# Mutating a nanobody against DNA polymerase III subunit chi

The site on DNA polymerase III subunit chi from Burkholderiales poses a mixed chemical problem. It spans helices and strands, and sets aromatic and aliphatic side chains among arginines, histidines, a lysine and an aspartate. A binder must cover the nonpolar surface without stranding the polar groups around it.

Target sequence: MTLHVSFYSDAADPLHFACRLIRRALASGKPVGVCVDAAQATRLDELLWSFDAAEFIPHRRWDGATAPAPGEVLLVDDAARLPHRGLLLNLRDDMPSDALAFERVLEVIGQAPERVQAGRARYRVYQQSGAKLDHFSAAG

Starting nanobody (VHH, 116 residues): QVQLVESGGGLVRTGGSLRLSCAASGSTSGLGGMKWYRQAPGLQREWIATIDNKGDVDYASSVEGRFTGSRENEETVYLYLNNLEPEDTAVYYCEVTNWVTDETYWGQGTQVTVSS

Predicted starting complex, target first:
């Protein structure tokens, strides 16, 4: 099985773009996890609550124990903590732990130069690991 | 590292059509959307279309409705030139930037000449 990684570069508002990607990822019917640091997790949680009042996105910070509801998005600071290996959305600069075990990884890259450099480094790691890679613009 | 080769140019009468192609070879991982430009004699190079990796196309207003871009695969795109006019006479170039390396590549160009 070959990991599929999609990079979305040049995002002006990476967390808002991530909300749109999460909604699309949920349409696949596969479990979705988000790897995000604690500060951004707070902001993402707020955005997910208010992102679309008509189509609420079930989500919570993963507690390690309580079985998730179907379609519930889990927020973690370490991808290895997820109880599944379905779809992973990465918002951290670090290479996600256990990344190659996931069915698919979605990488959202903001515009700040350090974010771009970190994203390019992860791209090279995925490439060297034999992953199928796609690249799209998140501008606009 | 990456070579871009345009083809399909030639001489055509006003109202005619051509299909241009751009093929990338070499280290093609990480390439962004492929862009088409043209340069008429004595003028600056003009952006005319961008074909992204999903196959979606943005056009310059000067060619919208007459030119159609499409993507065959990760390495090859086409530009269909319809209802050509003498003002479309130019060398047509493709261009791509590798997102990972930030390097930009240009082809050598293909001449399109539209006669009255």
């Amino acid at each position: 099985m070959t990991l599929h990684v999609s990079f979305y570069s040049d995002a002006a508002d990476p967390l808002h773009f991530a909300c749109r990607l999460i909604r699309r990822a949920l349409a696949s019917g596969k479990p979705v996890g988000v790897c995000v640091d604690a500060a951004q997790a707070t902001r993402l949680d707020e955005l997910l609550w208010s992102f679309d009042a008509a189509e609420f996105i079930p989500h919570r910070r993963w507690d390690g124990a309580t079985a998730p509801a179907p379609g519930e998005v889990l927020l973690v600071d370490d991808a290895a903590r997820l109880p599944h290996r379905g779809l992973l959305l990465n918002l951290r600069d670090d290479m996600p732990s256990d990344a190659l075990a996931f069915e698919r990884v979605l990488e959202v890259i903001g515009q700040a130069p350090e974010r771009v450099q970190a994203g390019r480094a992860r791209y090279r790691v995925y490439q060297q690991s034999g992953a199928k890679l796609d690249h799209f613009s998140a501008a606009g | 590292q990456v070579q871009l080769v345009e083809s399909g140019g030639g001489l055509v009468r006003t109202g005619g059509s051509l299909r241009l192609s751009c093929a990338a070879s070499g280290s093609t991982s990480g390439l962004g959307g492929m862009k088409w430009y043209r340069q008429a004699p004595g003028l600056q190079r003009e952006w005319i279309a961008t074909i992204d990796n999903k196959g979606d196309v943005d056009y310059a207003s000067s060619v919208e409705g007459r030119f159609t871009g499409s993507r065959e695969n990760e390495e090859t795109v086409y530009l269909y030139l319809n209802n050509l006019e003498p003002e479309d006479t130019a060398v047509y170039y493709c261009e791509v930037t590798n997102w990972v390396t930030d390097e930009t590549y240009w082809g050598q160009g293909t001449q399109v000449t539209v006669s009255s």

Numbering is sequential along each chain and follows no antibody scheme. All structures and outcomes come from computational prediction, not measurement. Each step mutates the binder and compares it with the parent, the best design so far, which only an improved variant replaces.

## Step 1: W99→S/D102→E

In CDR3, W99 packs against target F7, S9, I109, G119, R120, Y123 and H135, while D102 forms a salt bridge with R120. Put simply, W99→S/D102→E is predicted to make the binder hold less tightly. The variant has no reliable pose. Glutamate keeps the charge, so the lost indole ring is the likelier cause, though neither mutation is isolated.

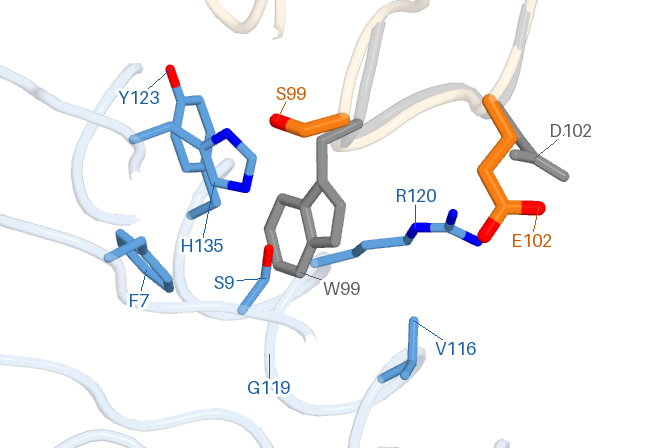
W99→S/D102→E laid onto the parent's pose, with old side chains gray, new ones orange, and target residues such as F7, R120 and Y123 blue. Dashes in these pictures mark polar contacts in a single prediction; the text goes by what most predictions agree on, which may be fewer bonds.

## Step 2: G30→Y/W99→M

The backbone of G30 in CDR1 hydrogen-bonds to target Y123, which W99 also contacts. When G30→Y/W99→M is modeled, the complex is destabilized, and its geometry is uncertain. Methionine is hydrophobic but lacks a broad, flat face, and tyrosine may crowd the space around the glycine.

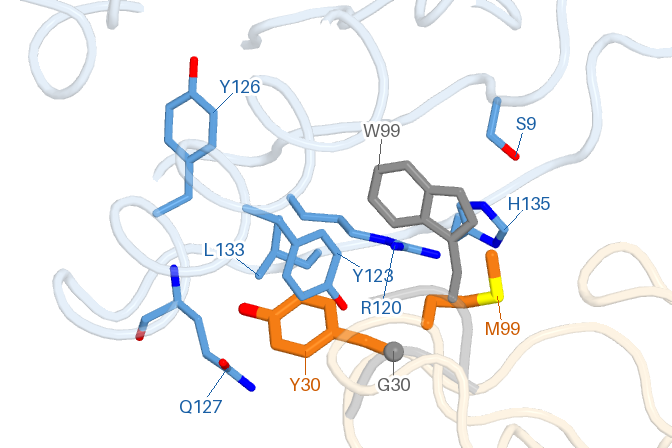
G30→Y/W99→M laid onto the parent's pose near target R120, Y123 and Q127.

## Step 3: G30→Q/N53→I

G30 again starts from its backbone bond to target Y123. N53 in CDR2 hydrogen-bonds to the backbone of target H135 and rests on F136. The variant shows a predicted loss of affinity and cannot be placed with confidence. Isoleucine has no side-chain hydrogen-bonding group, and glutamine may restrict CDR1; either could be responsible.

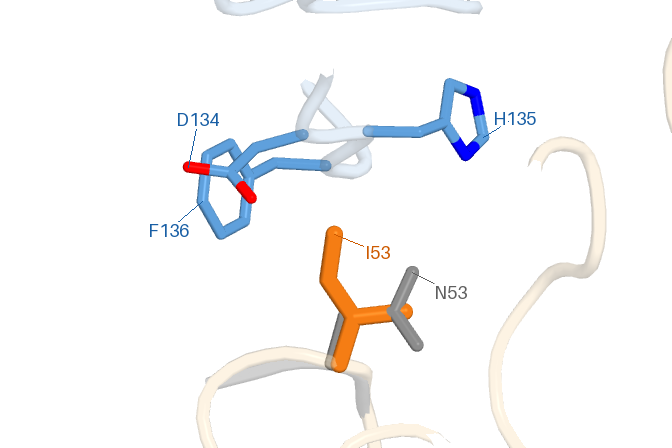
N53→I laid onto the parent's pose beside target D134, H135 and F136.

## Step 4: W99→D/D102→A

W99 lies between the target's strands and helix, and D102 pairs with target R120. Against this target, W99→D/D102→A makes for a worse predicted binder, with no dependable pose. The salt-bridging carboxylate is gone, and the new one probably fits poorly among target F7 and I109.

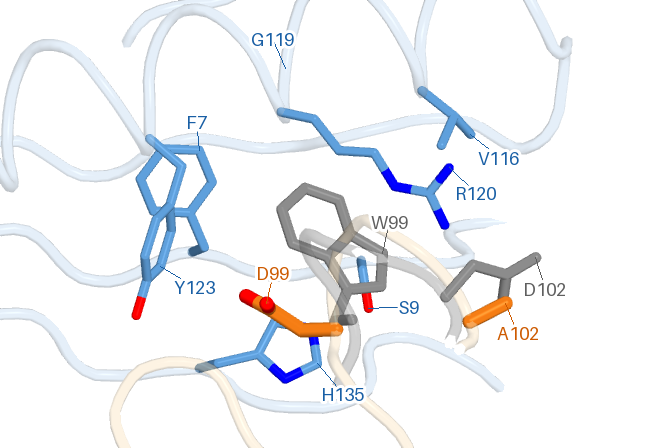
W99→D/D102→A laid onto the parent's pose around target F7, R120 and Y123.

## Step 5: K54→Y/W99→H

K54 in CDR2 lies against target F136, and W99 reaches from target F7 to Y123. Taken as a whole, the K54→Y/W99→H variant is predicted to bind less tightly than the parent. No convincing pose emerges. Histidine is aromatic but perhaps too small and polar for this pocket, although the tyrosine may share the blame.

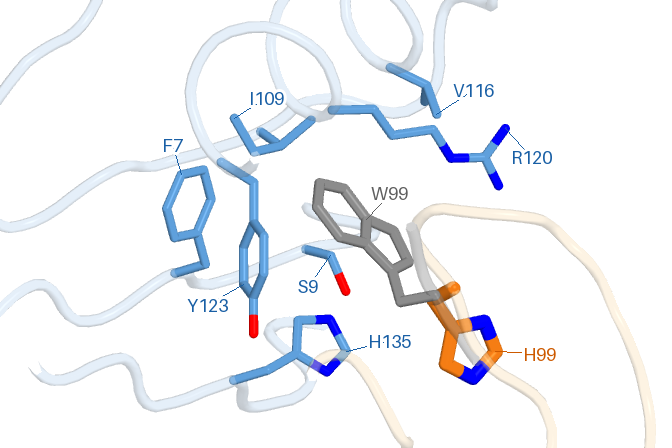
W99→H laid onto the parent's pose among target F7, I109, Y123 and H135.

## Step 6: W99→N/V100→I

Next to the pocket-filling W99, V100 packs on target Y123 and R124 and makes backbone hydrogen bonds to R120 and R124. With W99→N/V100→I, predicted binding is looser, and the pose is unresolved. Isoleucine adds little to valine, so the smaller, polar residue at 99 is the more plausible cause. The starting design remains the parent.

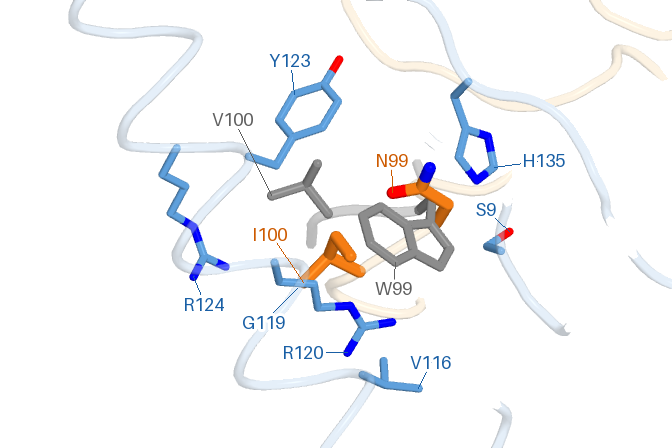
W99→N/V100→I laid onto the parent's pose near target R120, Y123 and R124.

## Step 7: V100→G/E103→K

V100 sits against target Y123 and R124, whereas E103 has no stable contact. Put simply, V100→G/E103→K is predicted to make the binder hold more tightly, and both mutations are carried forward.

G100 only grazes target R120 and Y123, and K103 finds no steady partner. Binder N98 now hydrogen-bonds to Y123, and G30 trades its bond to Y123 for a backbone pairing with target L133. Binder S29 loses its bonds to Y123 and Q127. Glycine may let the loops settle differently, but the contacts do not clearly explain the gain.

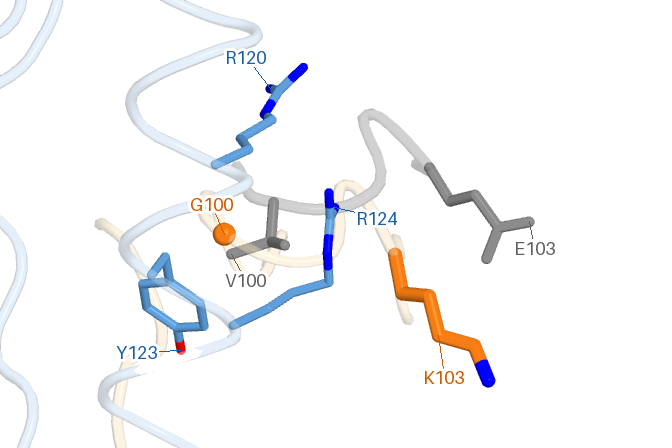
V100→G/E103→K with target R120, Y123 and R124.

## Step 8: G32→A/N53→T

G32 in CDR1 brushes target H135, and N53 engages H135 and F136. When G32→A/N53→T is modeled, the stability of the complex is essentially unaffected, so the parent stays.

The pose nevertheless shifts. A32 packs on target D134, T53 hydrogen-bonds to H4 and D134, and the backbone of binder G33 also bonds to D134. However, the G30 pairing with target L133 and the K54 contact with F136 disappear, and binder D52 approaches the like-charged D134. Gains and losses appear to cancel.

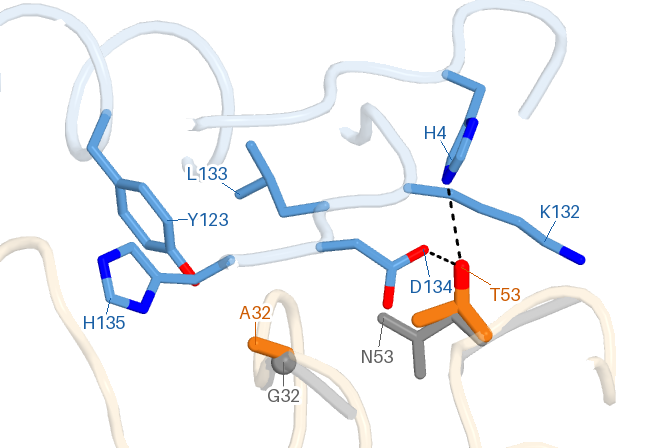
G32→A/N53→T near target H4, D134 and H135, with the parent laid onto the new pose.

## Step 9: N53→L/N98→E/G100→Y

N53 bonds to the target H135 backbone, N98 bonds to target Y123, and G100 sits lightly against R120 and Y123. The variant shows a large predicted loss of affinity and has no trustworthy pose. Two hydrogen-bonding amides are replaced while a bulky ring enters CDR3, and these effects cannot be separated.

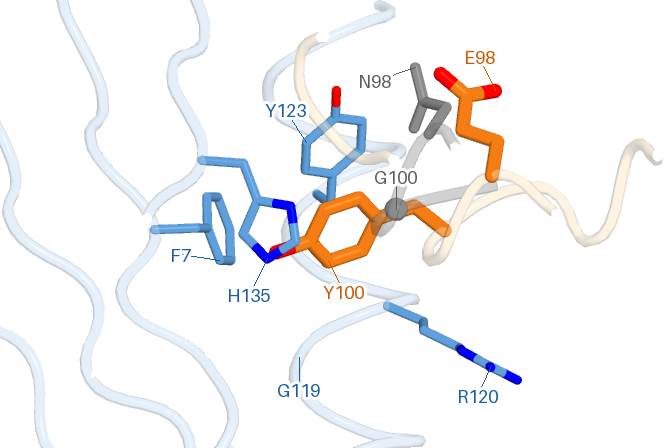
N98→E/G100→Y near target R120, Y123 and H135.

## Step 10: N53→E/T101→E/D102→T

N53 contacts target H135 and F136, T101 skims Y123 and Q127, and D102 is salt-bridged to R120. Against this target, the combination makes for a worse predicted binder, whose placement is uncertain. Threonine cannot keep the salt bridge, and E53 might be repelled by target D134.

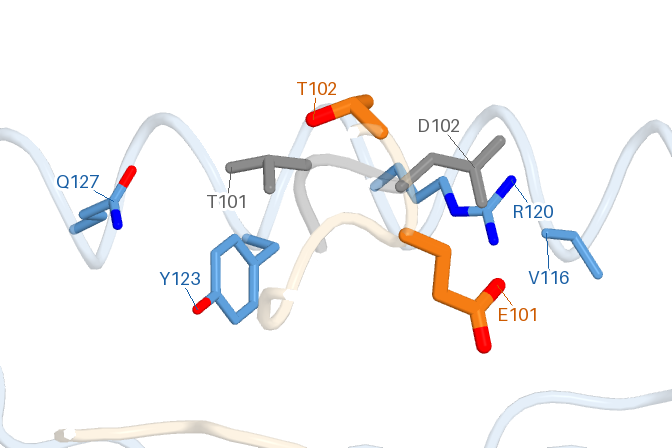
T101→E/D102→T laid onto the parent's pose near target R120, Y123 and Q127.

## Step 11: N53→T/K54→R/T101→Y

N53 and K54 both rest on target F136, N53 also bonds to H135, and T101 makes only glancing contact with Y123 and Q127. Taken as a whole, this variant is predicted to bind far more tightly than the parent, and it becomes the new parent.

In a shifted pose, T53 hydrogen-bonds to target D134 through both side chain and backbone, and binder G33 adds a backbone bond to it. R54 packs on target H4, despite the nearby positive R104, and Y101 packs on target R124. G30 returns from L133 to Y123, N98 loses its bond, and D52 again nears D134. N53→T brings no net gain alongside G32→A in step 8, so R54 or Y101 may contribute, or the alanine may mask a benefit there.

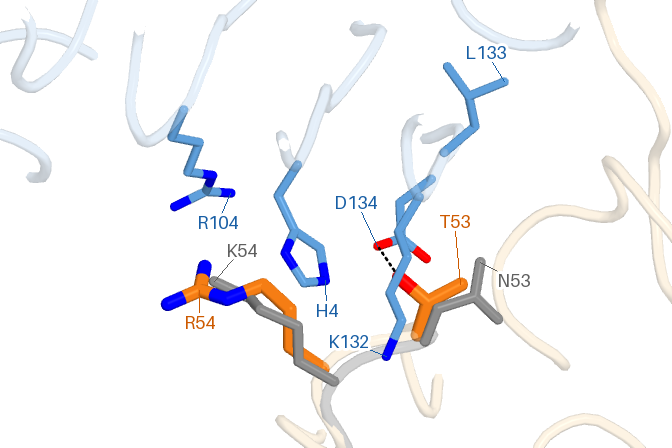
N53→T/K54→R near target H4, R104 and D134, with the parent laid onto the new pose.

## Step 12: G30→A/G32→D

G30 bonds through its backbone to target Y123, and G32 lightly touches Y123, L133 and D134. With G30→A/G32→D, predicted binding is much looser.

A30 keeps the backbone bond and packs on target Q127, D32 bonds to Y123, and binder Y101 bonds to Q127. Yet binder G33 and D52 lose their bond and packing, respectively, with target D134. Since alanine at 32 appears tolerated in step 8, an acid so near D134 is a plausible culprit, though A30 may also cost.

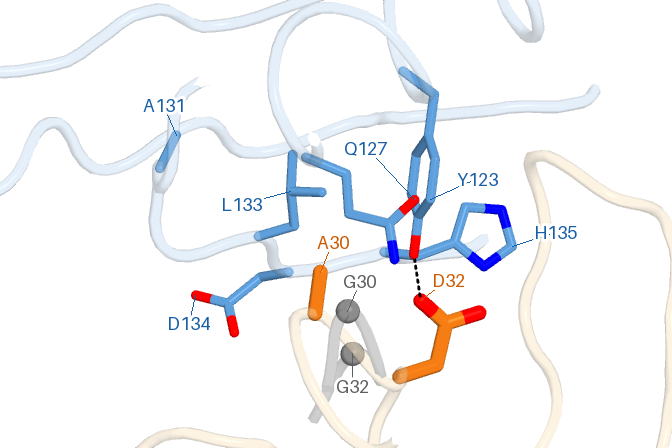
G30→A/G32→D among target Y123, Q127, L133 and D134.

## Step 13: T53→L/W99→I

T53 is hydrogen-bonded to target D134, and W99 occupies its pocket, now also bonding to target H135. Put simply, T53→L/W99→I is predicted to make the binder hold far less tightly. No credible pose remains. Aliphatic side chains probably replace neither the hydroxyl nor the broad indole.

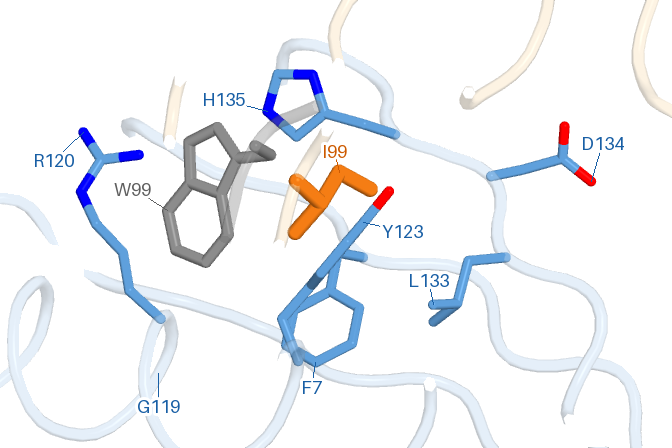
W99→I laid onto the parent's pose among target F7, R120, Y123 and H135.

## Step 14: T53→P/G100→P

T53 holds target D134, and the G100 backbone bonds to target R124. When T53→P/G100→P is modeled, the complex is strongly destabilized.

The pose moves. P100 keeps the R124 bond and packs on target Y123, but P53 rests on F136, and binder G33 and D52 also let go of D134. Binder R54 approaches the positive target R24. Proline has neither a hydroxyl nor a backbone NH, which probably undoes the bonding around D134.

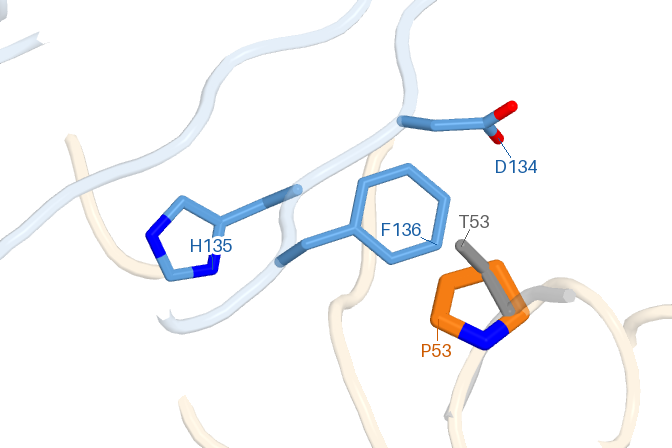
T53→P beside target D134, H135 and F136, with the parent laid onto the new pose.

## Step 15: T28→L/D58→W

Neither T28 in CDR1 nor D58 in CDR2 touches the target consistently. The variant shows a large predicted gain in affinity, and both mutations are carried forward.

W58 packs on target R24 and F136, partners well suited to an indole, while L28 only grazes Q127. Binder S29 and L31 now pack on target Q127 and Y123, respectively, and G30 switches back to L133. The bonds from G33 to target D134 and from W99 to H135 are lost. The added surface at 58 is the likelier source of the gain, but it is not isolated.

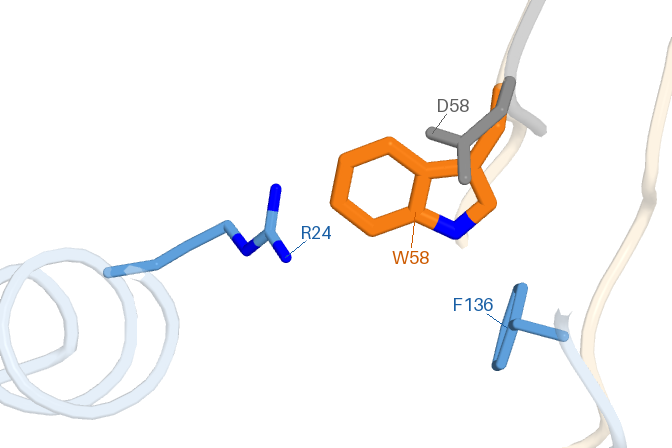
D58→W with target R24 and F136.

## Step 16: S29→T/T53→Y

S29 packs on target Q127 and bonds to it through the backbone. T53 hydrogen-bonds to target H4 and D134 and packs on K132 and D134. Against this target, S29→T/T53→Y makes for a worse predicted binder, and the parent stays.

T29 keeps only the backbone bond. Y53 packs on H4 and K132 and retains a backbone bond to D134, but the side-chain bonds vanish, as does the L31 contact with target Y123. New backbone bonds from binder G32 and G33 do not compensate. A tyrosine hydroxyl probably reaches too far to stand in for threonine's.

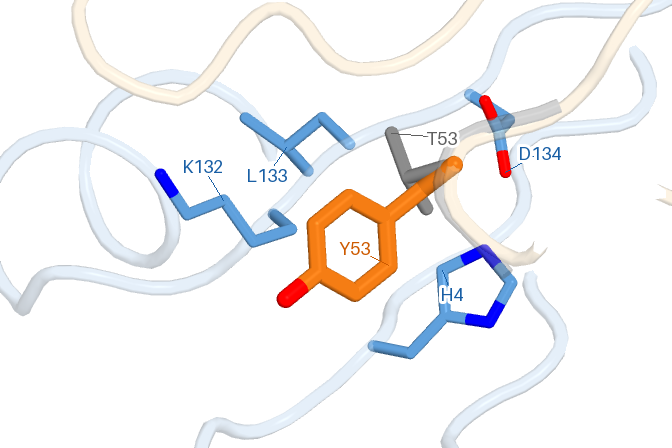
T53→Y among target H4, K132 and D134.

## Step 17: D52→Q/D102→E

D52 packs against target D134 despite their shared charge, and D102 pairs with target R120. Taken as a whole, the D52→Q/D102→E variant is predicted to bind less tightly than the parent and is not kept.

Q52 removes the charge conflict and packs on target D134 and F136, E102 preserves the salt bridge, and binder T50 gains F136. W99 loses a contact with target V116. Longer side chains may nudge the loops, but the contacts leave the loss largely unexplained.

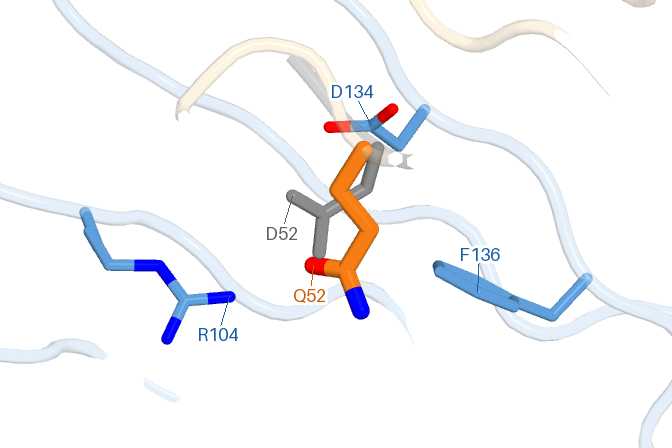
D52→Q with target R104, D134 and F136.

## The final design

The best design is the step 15 variant, which carries T28→L/N53→T/K54→R/D58→W/V100→G/T101→Y/E103→K. It is predicted to bind far better than the start, and its interface is modeled with confidence.

Final sequence: QVQLVESGGGLVRTGGSLRLSCAASGSLSGLGGMKWYRQAPGLQREWIATIDTRGDVWYASSVEGRFTGSRENEETVYLYLNNLEPEDTAVYYCEVTNWGYDKTYWGQGTQVTVSS

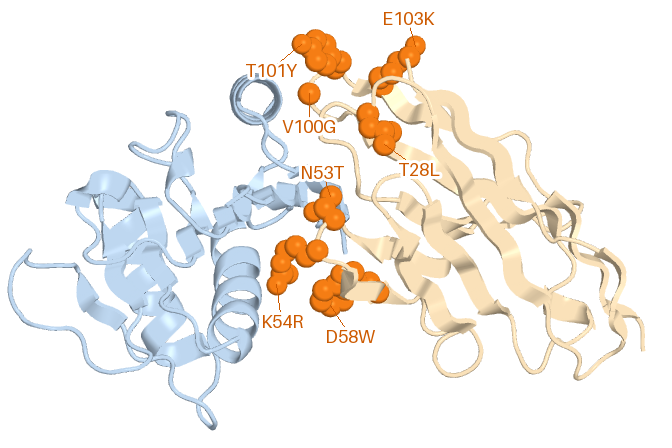
The whole final complex, with the target pale blue, the binder pale orange and side chains that differ from the start as orange spheres.

## What the target wants from a binder

The predictions favor tryptophan at binder position 99, in the pocket lined by target F7, I109, R120, Y123 and H135. Every variant replacing it fares worse and lacks a reliable pose, although each carries a second mutation. Around it, the favored CDR3 has glycine at 100, tyrosine at 101 against target R124, and aspartate at 102 paired with target R120.

Along the target's strands, the predictions favor a short hydrogen-bonding side chain at binder 53, with threonine reaching target H4 and D134. Arginine at 54 packs on target H4, and tryptophan at 58 covers target R24 and F136. Glycine at 30 pairs with the target L133 backbone.

The predictions argue against shrinking 99, enlarging 30, placing an acid at 32, or putting nonpolar, bulky or acidic residues at 53. These inferences all rest on combined mutations. A nearby like charge is not always worth removing, since the best design retains binder D52 beside target D134 and binder R54 beside target R104.